The target is the nuclear transport factor 2 family protein from Sphingobacterium.

Target sequence: MNQREEIVRNYIQAYNNFDVEGMVQHFSEDVVFENIQNGVTTDSLEGIEAFKEQAESAKSFFEDREQVISELHESSNLIEVRIQYTASLAMDISDTMKQGDKIELAGKSYFYFNDQNQVVKLQDLS

Starting nanobody, numbered sequentially: QVQLVESGGGLVQAGGSLRLSCTASGRTFSSVAMAWFRQAPGKERDRVSAIGLDGGRPWYHDSVKGRFTISRDNAKNTVYLQMNSLKPEDTAVYYCAAVEPGGIGQPFRYAYWGQGTQVTVSS

This is the structural model for those sequences.
């Protein structure tokens, strides 16, 4: 397992443990986060502090959460992971998604690296 | 784009009451959950209360249960926080936040935040 693959797997493990400091351990200061739905950027965060603040607040949605990597592919400066996601809600969201409900999702994450093996961009796709 | 504007903060004596309002502009709130957060100086921002789309079962932090009530008026795109029996430890900047769906790593996120309203409770 090369260093970049270890960084991605460590990010996922930190995520699953609600460990925001661990999630950003290898992020660049100027990292960009993008959420992309149906080919459109729907959210963008610039900088490690903005990412950490959002990640900390997002912990409150779930009693537990787990990303499982089903596929990992590395090219050039990019690692693509396919994710199976499960979680239990810690609050009501809508009339069909209530506290205690389980959710299951699938999607992709793209981790972009610089030459110092820092993550400079993270994209979550669905 | 959604803008959230809080109002209703101020200075109040312990035991008093305040009602915070948070009004959205730019689109309808009726499709999203809402939350109130607070942050005291030198402390992390904590979720105080949250309410889902249907207004059914609100969530409350244990420190405010029985004293605070969250409600929403979807026709006015407004969420309220009624704060009764206020204590000096409730002193903080209060922020409202709106929930949107996200991607695989953040299936829900607090996509929009207000600039905050100060609540100060004197003893």
């Amino acid at each position: 397992m090369n260093q970049r693959e270890e960084i991605v797997r460590n990010y996922i493990q930190a995520y699953n443990n609600f460990d925001v400091e661990g999630m950003v351990q290898h992020f660049s200061e100027d990292v960009v986060f993008e959420n992309i739905q149906n080919g459109v950027t729907t959210d963008s965060l610039e900088g490690i502090e903005a990412f950490k603040e959002q990640a900390e607040s997002a912990k409150s949605f779930f009693e537990d959460r787990e990303q499982v990597i089903s596929e990992l592919h590395e090219s050039s400066n990019l690692i693509e992971v396919r994710i199976q996601y499960t979680a239990s809600l810690a609050m009501d969201i809508s009339d069909t998604m209530k506290q205690g409900d389980k959710i299951e999702l699938a999607g992709k994450s793209y981790f972009y690296f610089n030459d110092q093996n820092q993550v400079v961009k993270l994209q979550d796709l669905s | 784009q959604v803008q959230l504007v809080e109002s209703g903060g101020g200075l109040v004596q312990a035991g008093g009451s305040l009602r915070l309002s948070c009004t959205a502009s730019g689109r309808t709130f009726s499709s999203v959950a809402m939350a109130w957060f607070r942050q005291a100086p030198g402390k992390e921002r904590d979720r105080v209360s949250a309410i889902g789309l249907d207004g059914g079962r609100p969530w409350y932090h244990d420190s405010v249960k029985g004293r605070f009530t969250i409600s929403r008026d979807n026709a006015k795109n407004t969420v309220y926080l009624q704060m009764n029996s206020l204590k000096p430890e409730d002193t903080a900047v209060y922020y409202c936040a709106a929930v949107e769906p996200g991607g695989i790593g953040q299936p829900f996120r607090y996509a929009y935040w207000g600039q905050g309203t100060q609540v100060t409770v004197s003893s």

Every structure and every effect on binding described here was computed from models, and none has been tested at the bench.

### Trial 1: R57E and Y110F

The first candidate carried two substitutions, R57E in CDR2 and Y110F in CDR3. Together they were predicted to be severely damaging, and the starting design remained the parent. In the parent, the binder's Arg57 formed a salt bridge with the target's Asp92 and packed against Gln99. The binder's Tyr110 packed on Ser57 and Phe61 of the target and hydrogen-bonded to Ser60. The model found no reliable placement for the candidate, so its new contacts cannot be read. A likely contributor is charge: glutamate at 57 would put a negative group near the negative Asp92. Phenylalanine also lacks the hydroxyl of tyrosine, but the pair cannot be separated.

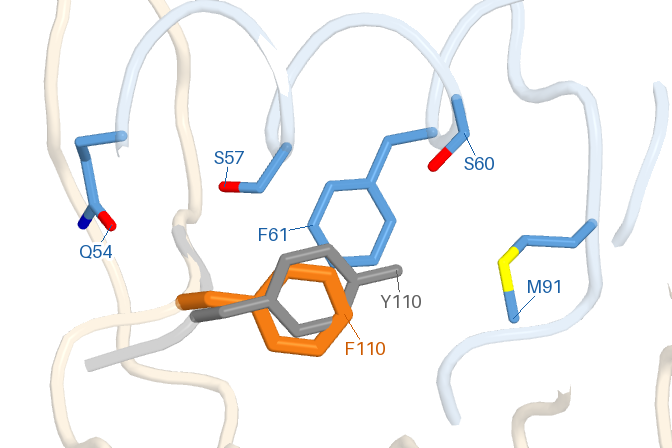
Y110F in close-up, with the old side chain in gray, the new one in orange and target residues, including Ser57, Ser60 and Phe61, in blue. Dashes in these pictures mark polar contacts in a single prediction; the discussion ignores those that don't recur across predictions.

### Trial 2: Y110D

This candidate changed only position 110, with Y110D. It scored above the parent and became the new parent, so Asp110 was carried forward. The large aromatic ring of Tyr110 had packed on the target's Ser57 and Phe61 and hydrogen-bonded to Ser60. The smaller, charged Asp110 hydrogen-bonded to Ser57 instead and still packed on Phe61. Nearby, the binder's framework Arg47 moved its hydrogen bond from the backbone of target Ser60 to that of Ser57 and packed on Phe61, while a salt bridge from binder Arg45 to target Glu53 was lost. The gain may reflect how well a small polar side chain suits a serine, though the contact changes were mixed.

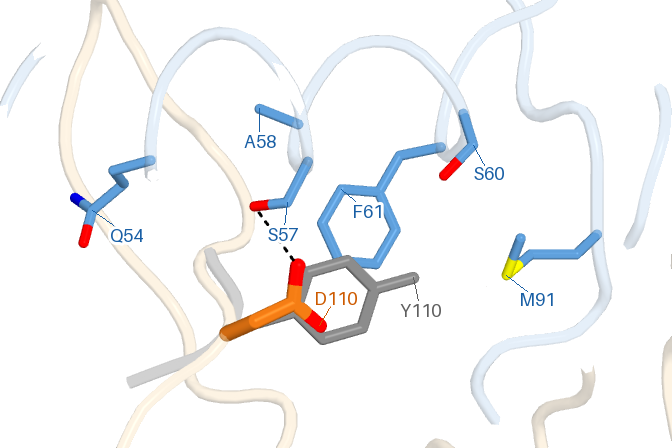
Y110D in close-up, with target residues Ser57, Ser60, Phe61 and Met91 among those drawn.

### Trial 3: G56A

Here the one substitution was G56A, in CDR2. It was predicted to be tolerated, scoring level with the parent, which was kept. Gly56 had made only slight contact with the target's Asp92, Ser94 and Asp95, and Ala56 made no lasting contact at all. Elsewhere, the binder's Arg45 regained its salt bridge with target Glu53, but Arg47 lost a hydrogen bond to Ser60 and Arg57 lost a backbone hydrogen bond to Asp92. These gains and losses may roughly have cancelled, as one might expect when a single small methyl group is added at the edge of a contact.

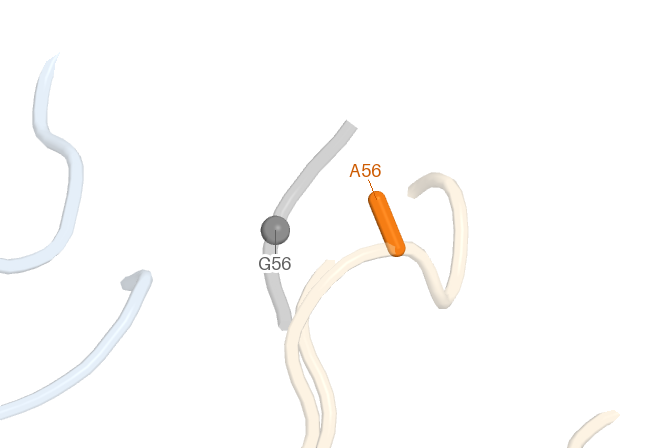
G56A in close-up, with the old binder laid onto the new pose; no target residue is close enough to be drawn.

### Trial 4: A33G and G103R

This candidate combined A33G in CDR1 with G103R in CDR3. It scored far below the parent, which stayed in place. Ala33 had only grazed the target's Ile93, and Gly103 had only grazed Asn35 and Ser126. With both substitutions, the model no longer gave a dependable placement. Arginine is long and charged where glycine has no side chain, so crowding at position 103 is a plausible cause. The trial does not isolate it from the loss of the methyl group at 33.

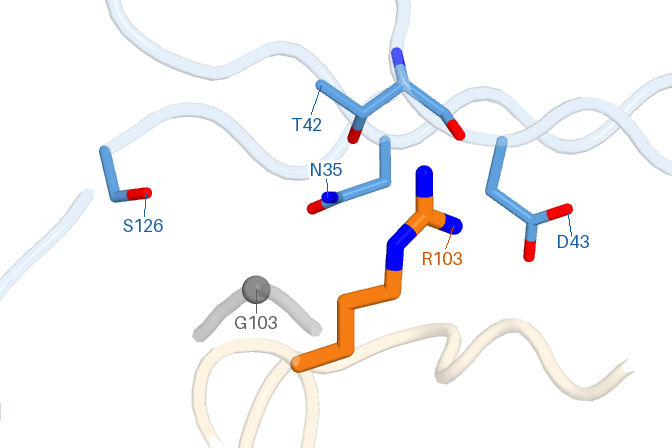
G103R in close-up, laid onto the earlier design's pose, with target residues Asn35, Thr42, Asp43 and Ser126.

### Trial 5: P107S, F108L and D110G

Three neighboring CDR3 residues changed at once: P107S, F108L and D110G. The candidate was expected to be a much weaker binder, and the parent was retained. Pro107 had packed on the target's Phe62, Tyr85 and Leu105; Ser107 met Phe33, Asn35 and Asp43 instead, with a hydrogen bond to Asp43. Phe108 had packed on a broad greasy patch that included Phe61, Phe62, Leu89, Ile93 and Met97, whereas Leu108 reached only Ser57, Ala58 and Phe61. Gly110 kept none of Asp110's contacts. The whole binder also settled differently on the target. Losing an aromatic ring and a polar anchor together probably hurt, but no single substitution can be blamed.

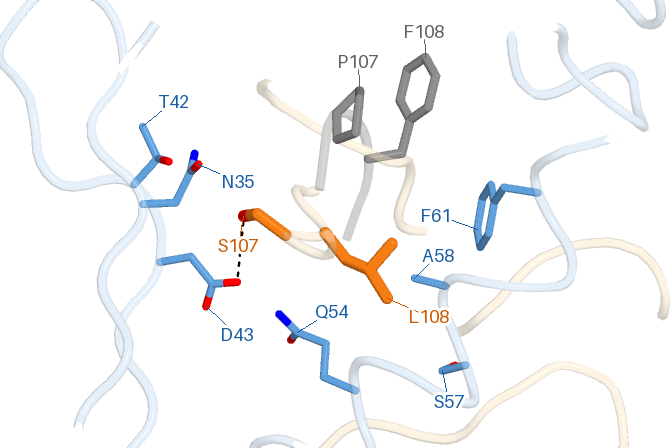
F108L and P107S in close-up, with target residues Asn35, Asp43, Ser57 and Phe61 among those drawn.

### Trial 6: D54E and I104L

This candidate paired D54E in CDR2 with I104L in CDR3. It scored above the parent, so both Glu54 and Leu104 were carried forward. Asp54 had made only slight contact with the target's Asp95; Glu54 formed a backbone-to-backbone hydrogen bond with it, and the binder's Gly56 gained a backbone hydrogen bond to the same residue. Ile104 had packed on Ile83, Tyr85, Leu105, Ala106, Gly107 and Asp124. Leu104 kept Ile83, Gly107 and Asp124 and added Lys108. Both swaps preserved chemical character, charge at 54 and greasiness at 104, which may be why the loops could adjust without disruption. The share owed to each is unknown.

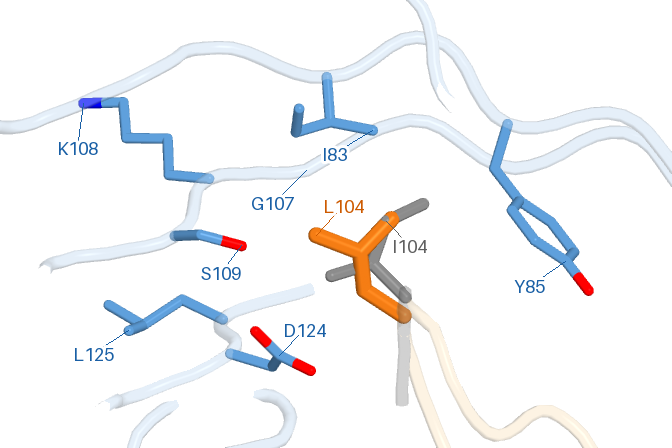
I104L in close-up, with target residues Ile83, Tyr85, Gly107, Lys108 and Asp124 among those drawn.

### Trial 7: E100R and G102S

Two more CDR3 substitutions came together, E100R and G102S. The pair was predicted to be badly damaging, and the parent did not change. Glu100 had no lasting contact with the target, while Gly102 made a backbone hydrogen bond to Gln37. No trustworthy placement emerged for the candidate, so the fate of that bond is unknown. The parent's contacts do not explain so large a drop, nor do they show which substitution was responsible.

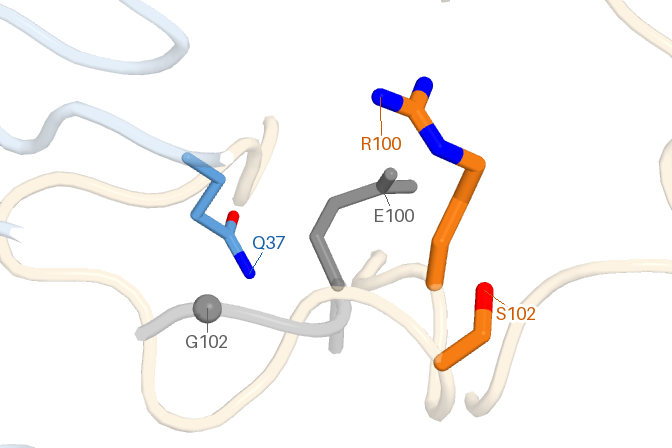
G102S and E100R in close-up, laid onto the earlier design's pose, with target residue Gln37.

### Trial 8: S31I, E100R and G105F

This candidate joined S31I in CDR1 to E100R and G105F in CDR3. It was predicted to boost binding, and all three substitutions entered the new parent. Position 31 had no lasting target contact before or after. Glu100 had none either, but Arg100 formed a salt bridge with the target's Asp43. Gly105 had offered only a backbone hydrogen bond to Tyr15; Phe105 kept that bond and packed on Tyr15, Gln67, Ile83, Tyr85 and Asp124. Leu104 gained a backbone hydrogen bond to Asn35, although Gly102 lost its bond to Gln37. The new aromatic contacts and the pairing of opposite charges are both reasonable explanations, but the trial does not divide the credit.

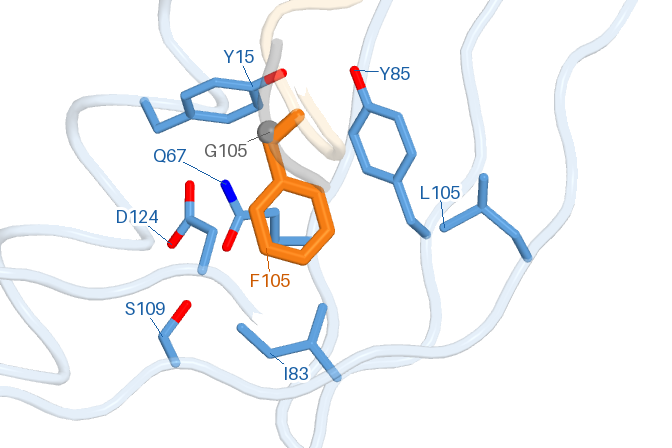
G105F in close-up, with target residues Tyr15, Gln67, Ile83, Tyr85 and Asp124 among those drawn.

### Trial 9: F29S, L104G and D110Y

The next candidate carried F29S in CDR1 with L104G and D110Y in CDR3. It scored below the parent, which was kept. Position 29 had no lasting target contact in either version. Leu104 had packed on the target's Leu105, Gly107, Asp124 and Ser126 and made a backbone hydrogen bond to Asn35; Gly104 kept only slight contacts. Tyr110 brought back the hydrogen bond to Ser60 in place of Asp110's bond to Ser57. The loss of leucine's greasy side chain probably contributed, though three changes were made together.

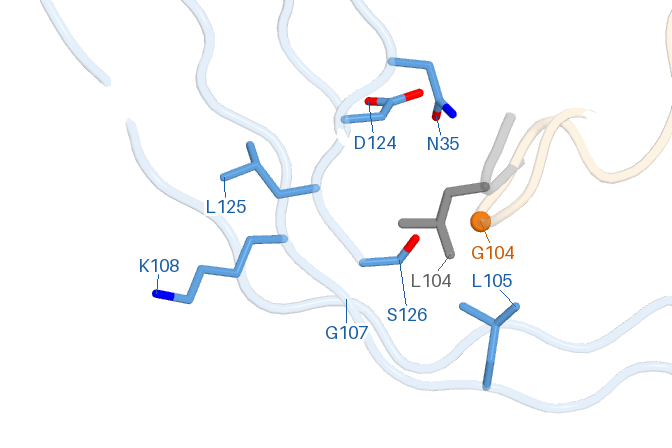
L104G in close-up, with target residues Asn35, Leu105, Gly107, Asp124 and Ser126 among those drawn.

### Trial 10: L104S

Now position 104 changed alone, with L104S. The candidate was expected to be a far weaker binder, and the parent stood. Ser104 kept the backbone hydrogen bond to the target's Asn35 and added hydrogen bonds to Asn35 and Ser126, but the packing of Leu104 on Leu105, Gly107, Asp124 and Ser126 was gone. Phe105 picked up contacts with Leu105 and Gly107 while losing Tyr15. The likely lesson is that new polar bonds did not make up for a lost greasy side chain here.

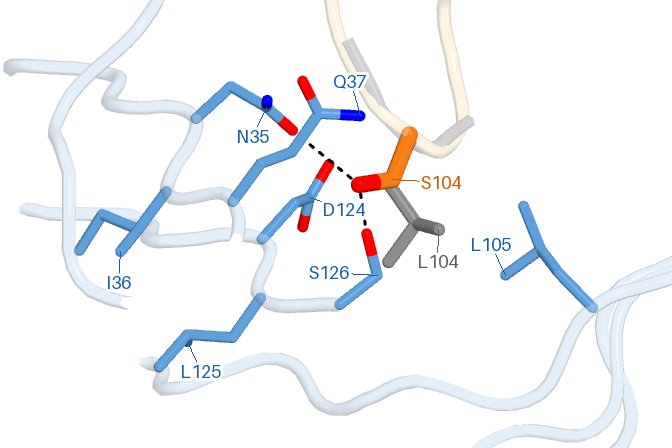
L104S in close-up, with target residues Asn35, Gln37, Leu105, Asp124 and Ser126 among those drawn.

### Trial 11: G102R

Another single substitution followed, G102R in CDR3. It was predicted to be highly damaging, so Gly102 stayed in the parent. Gly102 had only brushed the target's Asp43. Arg102 packed on Phe33 and Asp43 and formed a salt bridge with Asp43, which looks like an improvement on paper. The listed contacts therefore do not explain the result. One possibility is that little was left to gain, because the parent's Arg100 and Arg109 already paired with that same acidic residue.

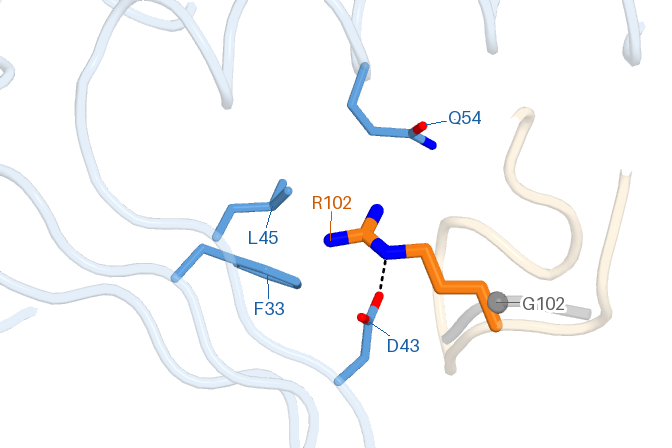
G102R in close-up, with target residues Phe33, Asp43, Leu45 and Gln54.

### Trial 12: F105A and P107W

This candidate shrank one CDR3 side chain and enlarged another, with F105A and P107W. It scored far below the parent, which remained. Phe105 had packed on the target's Tyr15, Gln67, Ile83, Tyr85 and Asp124; Ala105 kept the backbone hydrogen bond to Tyr15 but packed only on Tyr85. Trp107 spread from Phe62 alone to Tyr85, Ile103, Glu104 and Leu105 as well. The added contacts at 107 evidently did not rescue the candidate, and the lost aromatic ring at 105 is a likely part of the cost.

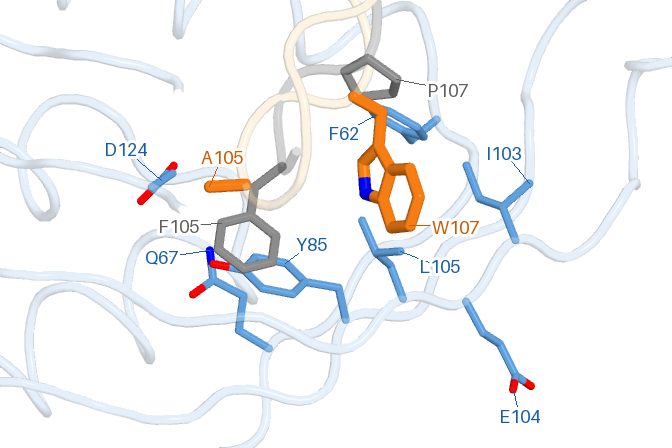
F105A and P107W in close-up, with target residues Phe62, Gln67, Tyr85, Leu105 and Asp124 among those drawn.

### Trial 13: G52S and G103S

Two glycines were replaced together, G52S in CDR2 and G103S in CDR3. The pair was predicted to diminish binding greatly, and the parent was unchanged. Gly52 had grazed the target's Ile93, and Ser52 packed on it. Gly103 had grazed Asn35, but Ser103 held no lasting contact. The binder shifted on the target, and Val32 lost its packing on Ile93. Serine is larger than glycine, so either position may have lacked room for it.

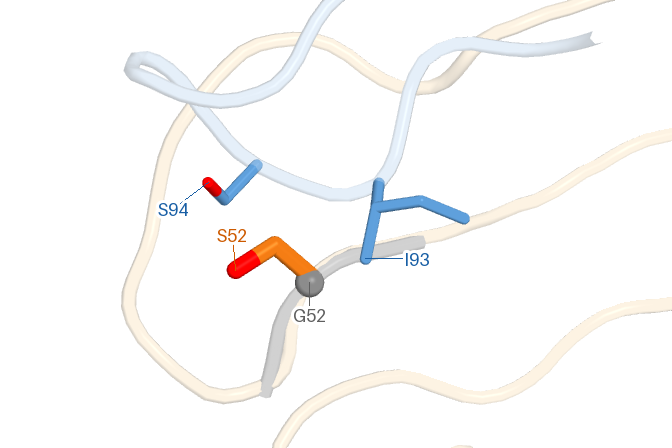
G52S in close-up, with the old binder laid onto the new pose and target residues Ile93 and Ser94.

### Trial 14: R109I

The single substitution here was R109I, in CDR3. The candidate scored far below the parent, and Arg109 was kept. Arg109 had formed a salt bridge with the target's Asp43 and packed on Asp43, Leu45 and Gln54. Ile109 packed on Phe61, Phe62 and Leu89 instead, and the binder's placement shifted. An uncharged side chain cannot pair with Asp43, which probably accounts for much of the loss.

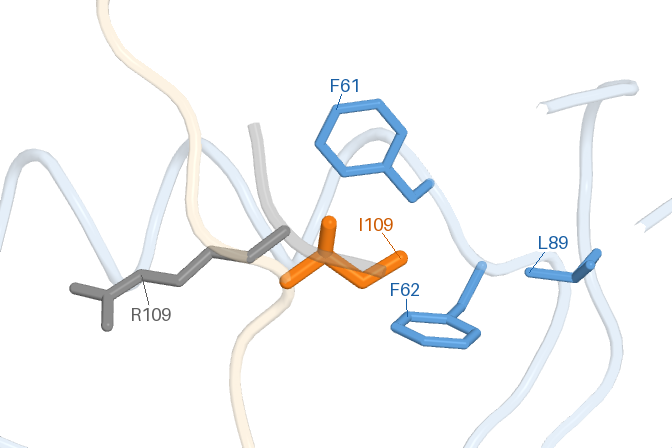
R109I in close-up, with the old binder laid onto the new pose and target residues Phe61, Phe62 and Leu89.

### Trial 15: E54D and D110Y

The last candidate returned two positions to their original residues, with E54D and D110Y. It was expected to be a weaker binder than the parent, which was kept. Asp54 made a backbone-to-backbone hydrogen bond with the target's Asp95, which Glu54 had only grazed. Tyr110 swapped the hydrogen bond to Ser57 for one to Ser60, and Phe37 lost its packing on Ser57. The bond gained at 54 did not offset the rest, a result in keeping with the preference for aspartate at 110.

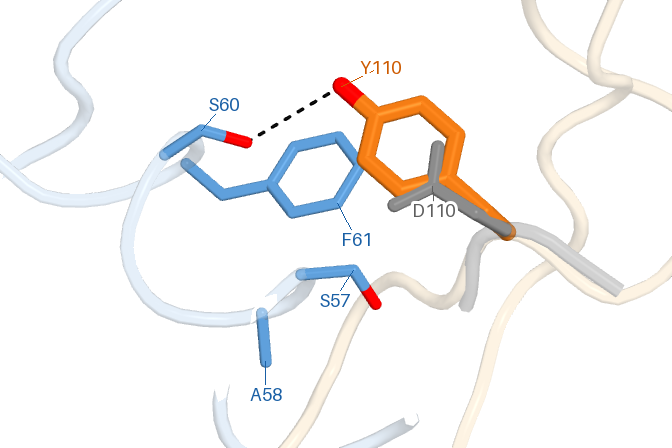
D110Y in close-up, with target residues Ser57, Ala58, Ser60 and Phe61.

### The final design

The best design overall was the parent left standing after trial 15. It carried S31I, D54E, E100R, I104L, G105F and Y110D, and it scored far above the starting design.

Final sequence: QVQLVESGGGLVQAGGSLRLSCTASGRTFSIVAMAWFRQAPGKERDRVSAIGLEGGRPWYHDSVKGRFTISRDNAKNTVYLQMNSLKPEDTAVYYCAAVRPGGLFQPFRDAYWGQGTQVTVSS

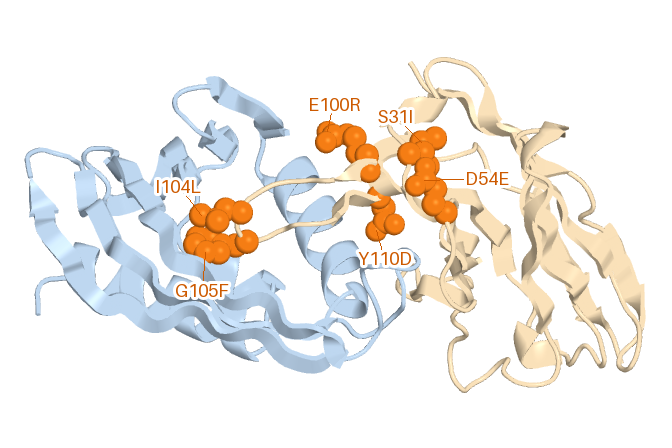
The whole final complex, with the target in pale blue, the binder in pale orange and the side chains that differ from the start shown as orange spheres.

### What this target wants from a binder

The predictions favor a CDR3 that presents greasy side chains to the target's strands and positive charge to Asp43. Position 104 wants a bulky greasy residue: leucine served well, serine alone was strongly damaging, and glycine fared poorly in company. Position 105 appears to want an aromatic ring facing Tyr15, Ile83 and Tyr85, though phenylalanine was only ever gained or lost alongside other changes.

Arginine at 109 is the clearest charged anchor, since replacing it alone was heavily penalized. Arginine at 100 can also pair with Asp43, but it appeared in both a failed and a successful combination, so its own worth is uncertain. More positive charge is not automatically better, as G102R showed.

At position 110, facing Ser57 and Phe61, aspartate was favored over tyrosine in a direct comparison, and both later returns to tyrosine, each with other changes, scored lower. In CDR2, arginine at 57 suits the acidic Asp92, and glutamate there is best avoided, although it was tried only with Y110F. Position 56 tolerated alanine.

The predictions also favor leaving the glycine at 102 alone. Those at 52 and 103 call for similar caution, on weaker evidence because they were never changed singly. Pro107 and Phe108 likewise seem best kept, with the same reservation.